Nanobody substitutions against a bacterial HypC/HybG/HupF family hydrogenase formation chaperone

Target sequence: MCLAVPCKVIEIEGRHALVEGAGHRRQVETLLLKNKDVRVGDYLLVHEELAITILPTDEALRILKMIESLSELPGVH

Starting nanobody (VHH) sequence: EVQLQASGGGLVQAGGSLRLSCAASGSIFRVLTWAWYRQSPGKERELVAKSLSDRIKYADSVKGRFTISNDAAKNTVDLQMNSLKPEDTAVYYCNALVLLPGAVPFMAEHVWGQGTQVTVSS

Backbone model:
């Protein structure tokens, strides 16, 4: 069981996007977002290498703050 | 506590058909992918069919004979198996990548069903 986390779109490349999350850039597959208007600067909910949905920016930032808080607790990944 | 329950296996003559079904139960926000795997004695588990959105992938050995389909409203996936061969004899397992509901952060996990035996006699 792993977190699905918000990542910011840096670049769009066909069926993939380059995203940035937790200080790392990585390529994710965007097949679940087919027919969605994904743009640079959007936040995507990402699990492993799969983009799940587009998040509103304010929601993504709230989720990122919550995830940061969890990483400060002992025994939380 | 997401669980997958597979059904529909059994004994069938070569050339026959079977339809496997797999239902997901428990607290699920969304199923992201569905897959069917199979395992024959002495072999490693192999992918049979995988569904991601409208993209479907089949193992070469089953293309044209097997069809995967799902019902998002029921959280079920089916595998229609036609023109069965003795080589299709195996335990079939369903798998889903599920997004879990509830409080943040969002959590996802792969869930496996118990196997269902398919036996194809000549």
């Amino acid at each position: 069981m792993c977190l699905a986390v918000p990542c910011k779109v840096i670049e769009i490349e066909g069926r993939h996007a380059l995203v940035e999350g937790a200080g790392h850039r990585r390529q994710v597959e965007t097949l679940l977002l087919k027919n969605k208007d994904v743009r640079v600067g959007d936040y995507l909910l990402v699990h492993e290498e799969l983009a799940i949905t587009i998040l509103p920016t304010d929601e993504a930032l709230r989720i990122l703050k919550m995830i940061e808080s969890l990483s400060e607790l002992p025994g939380v990944h | 506590e997401v669980q997958l329950q597979a059904s529909g296996g059994g004994l069938v003559q070569a050339g026959g058909s079977l339809r496997l079904s797999c239902a997901a139960s428990g607290s699920i926000f969304r199923v992201l992918t569905w897959a069917w795997y199979r395992q024959s004695p002495g072999k490693e588990r192999e992918l049979v069919a995988k569904s991601l959105s409208d993209r479907i992938k089949y193992a070469d050995s089953v293309k044209g004979r097997f069809t995967i389909s799902n019902d998002a409203a029921k959280n079920t996936v089916d595998l229609q198996m036609n023109s069965l061969k003795p080589e299709d004899t195996a335990v079939y397992y369903c798998n889903a990548l599920v997004l879990l509901p509830g409080a943040v952060p969002f959590m996802a996990e792969h869930v496996w069903g118990q196997g269902t035996q398919v036996t194809v006699s000549s």

The site on the target takes in loop residues M1, C2, L3, A4, L31, L32, K34 and L55, strand residues E29, L45, H47, L50, I52 and T53, and helix residues E59, R62, I63 and M66. Numbering runs sequentially along each chain and follows no antibody scheme.

All structures and binding effects described here are computed, and none has been measured. Each candidate is made from the incumbent, the best design so far, and compared with it. The first incumbent is the starting nanobody, which the model cannot place on the target with confidence.

1. Changing R to W at position 30 in CDR1 and F to K at position 106 in CDR3 is predicted to be damaging. One substitution trades a positive charge for an aromatic ring, and the other does the reverse. Neither design has a reliable pose, so contacts cannot explain the loss, and both substitutions are dropped.

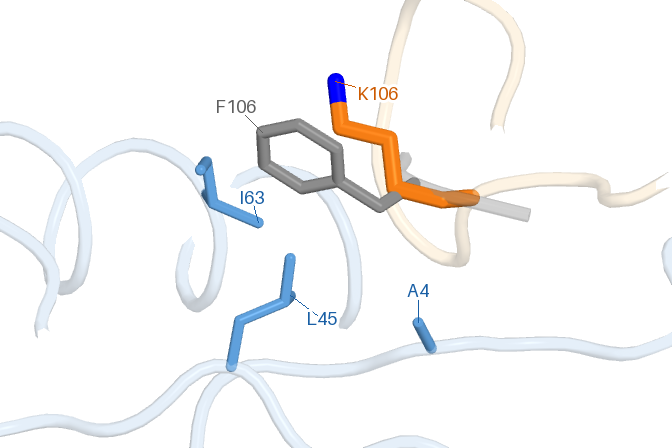
F to K at binder position 106, with the old side chain in gray, the new one in orange and target A4, L45 and I63 in blue. Throughout, dashed lines are the polar contacts of just the one model drawn; the description keeps to bonds found in a majority of the models.

2. L to V at position 32 in CDR1, together with V to I at position 104 in CDR3, is disfavored by the calculation. Both are conservative changes in hydrophobic size. The binding geometry remains uncertain, leaving no structural explanation, and the incumbent stays.

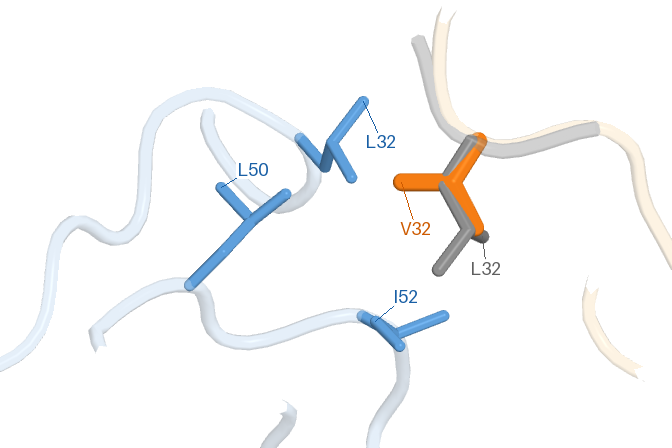
L to V at binder position 32, with target L32, L50 and I52.

3. S to D at position 53 in CDR2 and E to R at position 109 in CDR3 are predicted to be tolerated, with no clear gain. A pose does emerge, in which binder D53 lies against target L31 and forms a salt bridge with target K34, while binder R109 finds no consistent partner. The complementary charges are not enough to displace the incumbent.

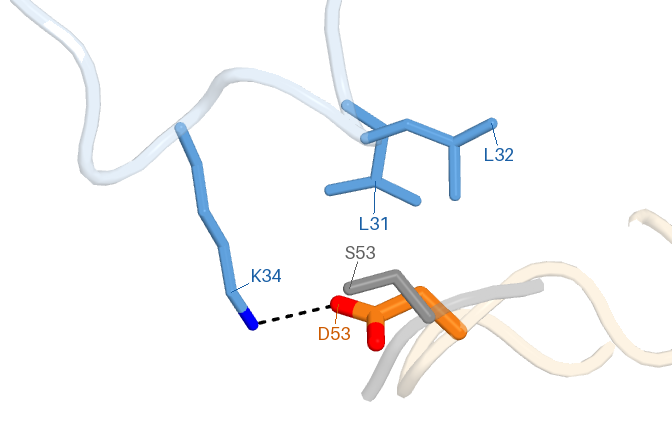
S to D at binder position 53, with target L31, L32 and K34.

4. With S to G at position 53 alone, the candidate is about as likely to bind as the incumbent, by the model. Removing the side chain leaves the pose unresolved. The serine seems to contribute little in this background, but it is retained.

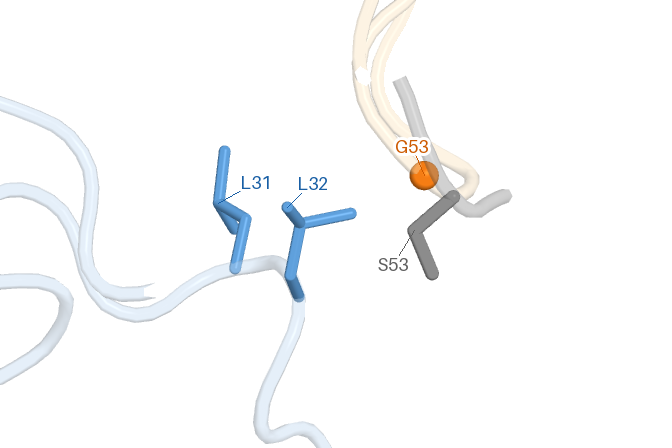
S to G at binder position 53, with target L31 and L32.

5. The candidate with S to R at position 53 and A to Q at position 108 in CDR3 is expected to be a weaker binder. Two small side chains become long and polar, and no dependable pose results. The loss cannot be assigned to either substitution, and neither is kept.

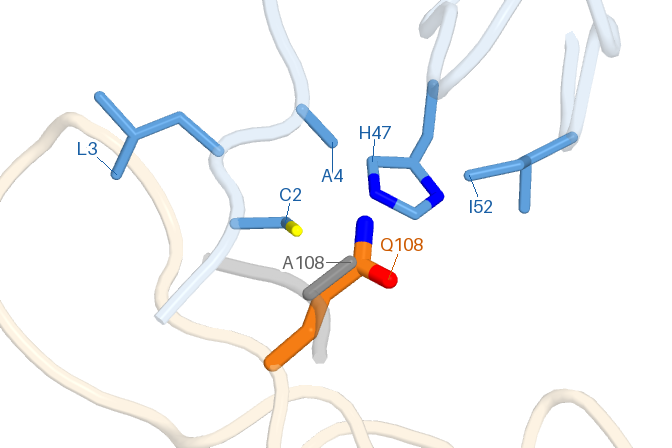
A to Q at binder position 108, with target C2, L3, A4, H47 and I52.

6. F to D at position 106 is disfavored by the calculation. There are no trustworthy contacts to compare, but this substitution stands alone, so it suggests that a large hydrophobic side chain serves better here than a small acidic one. Binder F106 stays.

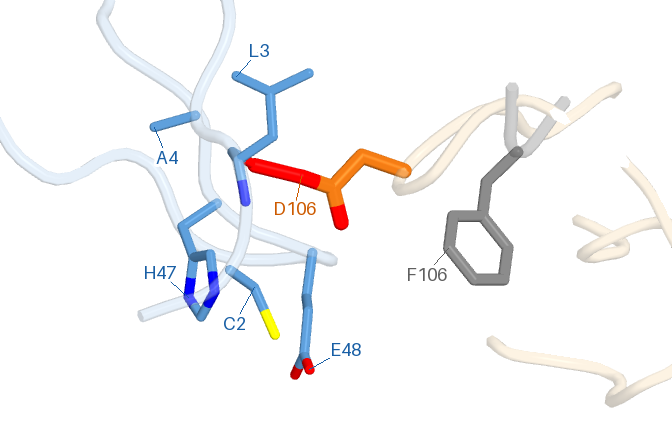
F to D at binder position 106, with the old binder overlaid on the new pose and target C2, L3, A4, H47 and E48 drawn.

7. D to W at position 54 in CDR2 makes the nanobody less likely to bind, by the model. A bulky ring replaces a negative charge, but the placement on the target is too uncertain to show why that hurts. The incumbent is unchanged.

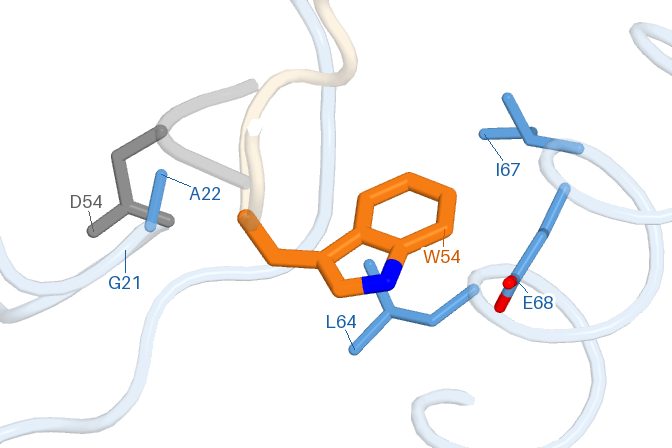
D to W at binder position 54, with the old binder overlaid on the new pose and target G21, A22, L64, I67 and E68 drawn.

8. P to L at position 105 in CDR3 is predicted to be highly advantageous. The nanobody now has a defined pose, with binder L105 nestled against target L3 and M66. Leucine offers a hydrophobic side chain that bridges the target's N-terminal segment and helix. Losing proline may also free the backbone to lie along that segment, where binder F106 and A108 make main-chain hydrogen bonds with target A4 and C2, respectively. This candidate becomes the incumbent.

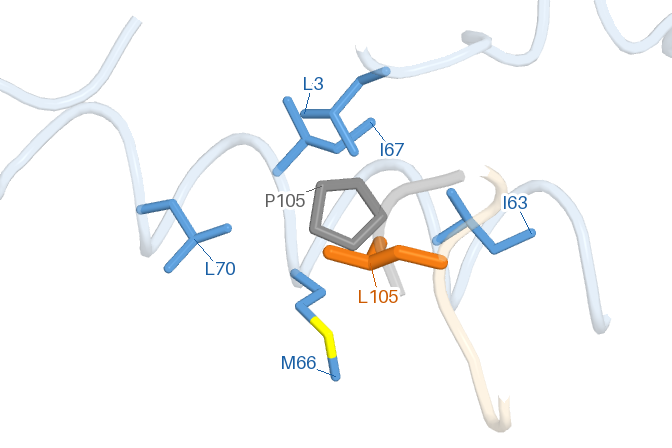
P to L at binder position 105, with target L3, I63, M66, I67 and L70.

9. Combining L to G at position 99 in CDR3 with F to L at position 106 is predicted to be severely damaging. In the incumbent, binder L99 touches target I52, while binder F106 rests against target L45 and I63 in addition to its backbone bond. The candidate loses its defined pose, plausibly because both substitutions remove hydrophobic bulk from this patch. Both are discarded.

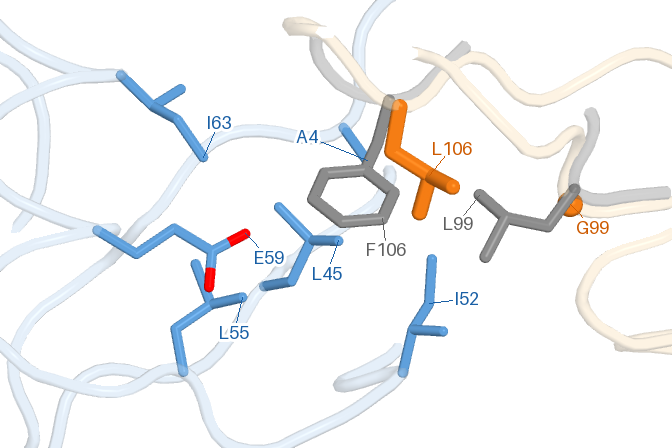
L to G at binder position 99 and F to L at position 106, with target A4, L45, I52, L55, E59 and I63.

10. L to F at position 99 plus F to Y at position 106 is expected to give a weaker binder. Binder F99 reaches target L45 as well as I52. Binder Y106 keeps the phenylalanine's contacts, also touches target L55 and hydrogen-bonds to target E59. Elsewhere, binder S53 gains a hydrogen bond to target K34, but binder R30 loses one to the backbone of target I52. The larger side chains may shift the nanobody at a cost that the new contacts do not repay. The incumbent stands.

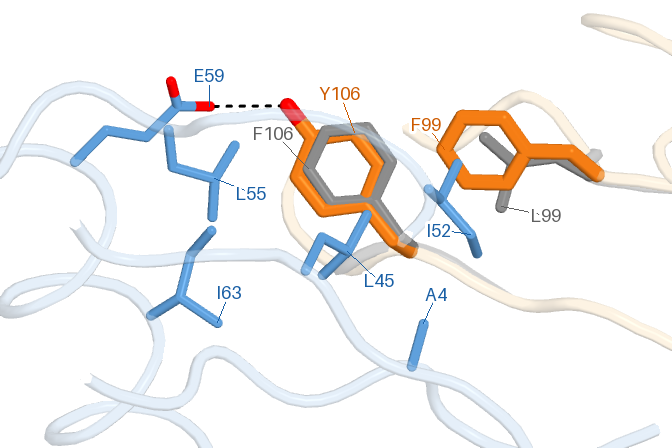
L to F at binder position 99 and F to Y at position 106, with target A4, L45, I52, L55, E59 and I63.

11. The calculation strongly disfavors R to I at position 30. The arginine hydrogen-bonds to the backbone of target L32 and I52, whereas the shorter, nonpolar isoleucine holds no steady contact. Binder L32 also loses touch with target L32. R30 therefore appears to anchor CDR1 through its reach and its hydrogen-bond donors, and it is retained.

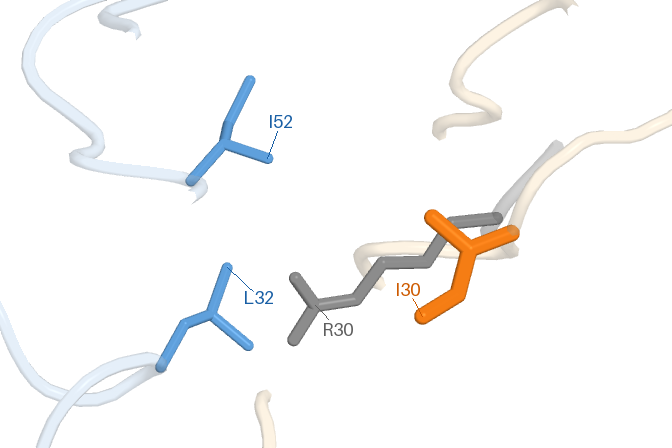
R to I at binder position 30, with target L32 and I52.

12. With L to F at position 100 in CDR3 and F to L at position 106, the candidate is far less likely to bind, by the model. In the incumbent, binder L100 contacts target M1 and binder F106 covers target L45 and I63, but the candidate cannot be placed reliably. As in candidate 9, L106 accompanies a lost pose, which points to the missing ring without isolating it. Neither substitution is carried forward.

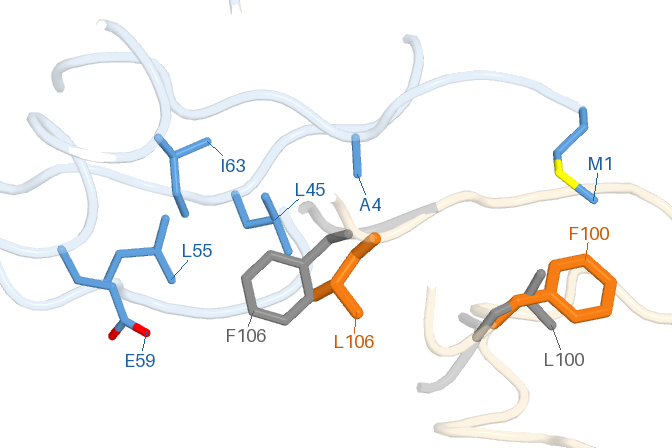
L to F at binder position 100 and F to L at position 106, with target M1, A4, L45, L55, E59 and I63.

13. L to D at position 100 is predicted to be damaging. The leucine lies against target M1, which the aspartate only grazes, probably because a short, charged side chain is a poor partner for methionine. A close approach between the like charges of binder R55 and target R15 also disappears, but any relief is insufficient. Binder L100 stays.

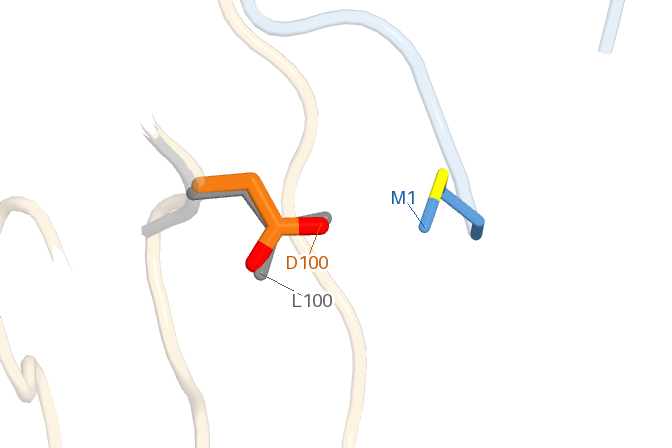
L to D at binder position 100, with target M1.

14. A to V at position 108 is favored by the calculation. Valine preserves the backbone hydrogen bond with target C2 and the contact with target H47, and now also presses against C2. Its compact, branched side chain probably fills the space better and suits an extended backbone. Although binder L99 loses contact with target I52, this candidate becomes the incumbent.

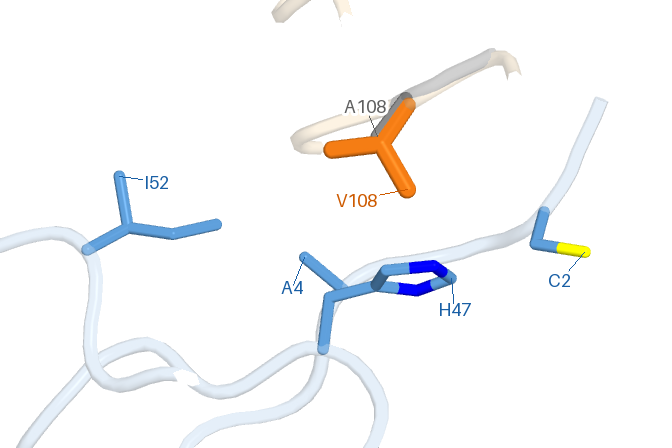
A to V at binder position 108, with target C2, A4, H47 and I52.

15. V to M at position 108 is expected to make a much weaker binder. Methionine keeps the backbone bond and the contact with target H47, but gives up the snug fit against target C2 and extends to target I52. Binder L32 separates from target L32, and binder E109 from target M1. The longer side chain may wedge the surfaces apart, so valine is kept.

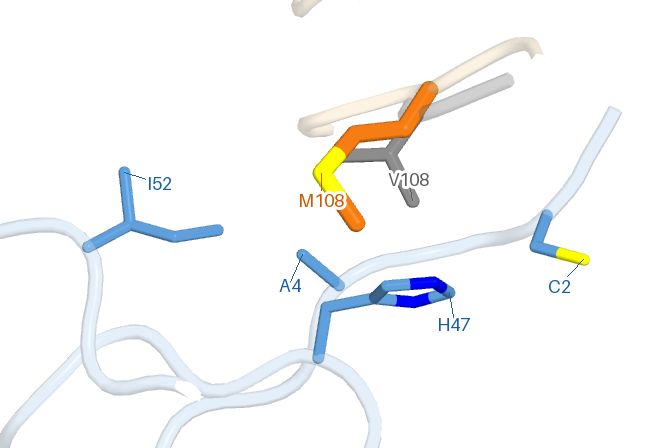
V to M at binder position 108, with target C2, A4, H47 and I52.

16. V to G at position 104 together with M to F at position 107, both in CDR3, is expected to give a stronger binder. Binder V104 touches target M66, whereas G104 hydrogen-bonds through its backbone to target R62. Binder F107 keeps the methionine's contacts with target M1 and L3, though not C2. Binder L99 now meets target L45 and I52, while binder L97 leaves target H47 and binder L100 leaves target M1. Glycine's flexibility and the ring's broad face may both help the loop settle, but their effects cannot be separated. The pair is carried forward in the new incumbent.

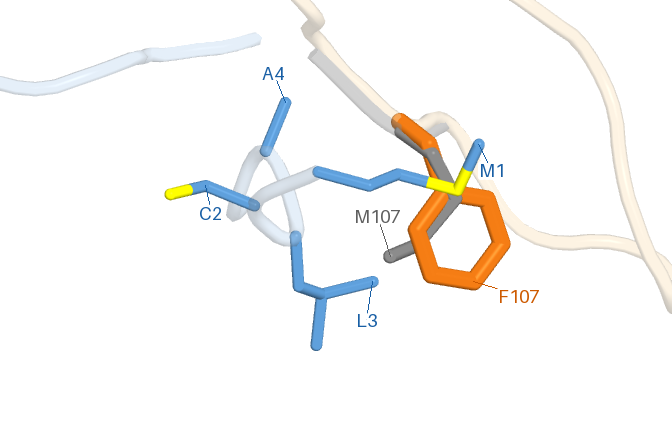
M to F at binder position 107, with target M1, C2, L3 and A4.

17. S to T at position 53 with L to Q at position 105 is predicted to be very damaging. Binder T53 touches target L32, where the serine touches L31. Binder Q105 still meets target L3 and M66, but puts a polar amide between hydrophobic side chains. Binder L99 loses target L45 and I52, while binder L97 and L100 regain target H47 and M1. Given candidate 8, glutamine is the likelier cause, although threonine may contribute. The incumbent stays.

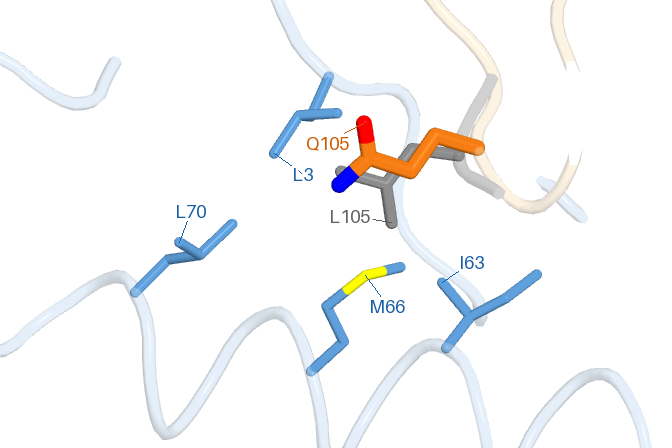
L to Q at binder position 105, with target L3, I63, M66 and L70.

The best design overall is candidate 16, which carries V to G at position 104, P to L at position 105, M to F at position 107 and A to V at position 108. It has a confidently modelled interface and is expected to be a much stronger binder than the starting nanobody.

Final sequence: EVQLQASGGGLVQAGGSLRLSCAASGSIFRVLTWAWYRQSPGKERELVAKSLSDRIKYADSVKGRFTISNDAAKNTVDLQMNSLKPEDTAVYYCNALVLLPGAGLFFVEHVWGQGTQVTVSS

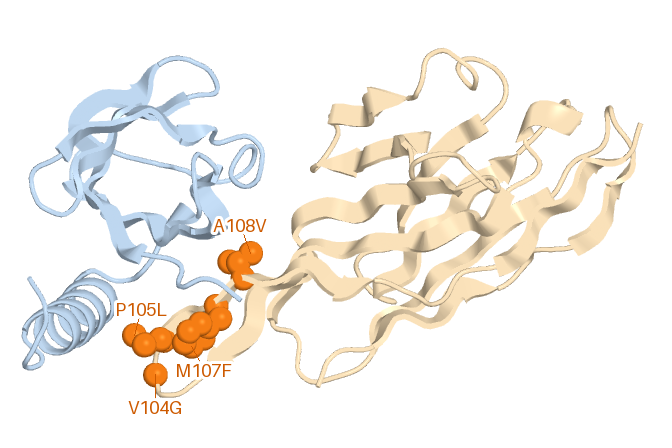
The whole final complex, with the target in pale blue, the binder in pale orange and the side chains that differ from the start as orange spheres.

Against this target, the predictions favor a hydrophobic CDR3 that runs along the N-terminal segment, with the backbone of binder positions 106 and 108 bonded to target A4 and C2. Position 105 is best served by leucine, between target L3 and M66. Position 106 does best with phenylalanine, against target L45, L55 and I63, and position 108 with compact valine beside target H47. Binder G104 and F107 are favored as a pair, meeting target R62 and target M1 and L3, respectively. Binder L99 adds hydrophobic cover over target L45 and I52.

Outside CDR3, the predictions favor a long hydrogen-bond donor, arginine, at position 30 to reach the backbone of target I52. Binder L32 and L52 cover the patch formed by target L31, L32, L50 and I52, while binder D54 and R55 form salt bridges with target K34 and E29, respectively.

The calculation argues against proline at position 105, aspartate at 100 or 106, isoleucine at 30, tryptophan at 54 and a side chain as long as methionine at 108. Glutamine at 105 and leucine or tyrosine at 106 are also suspect, though each appears only alongside another substitution. Added bulk or extra hydrogen bonds are not reliably favored, particularly when contacts in CDR1 are lost along the way.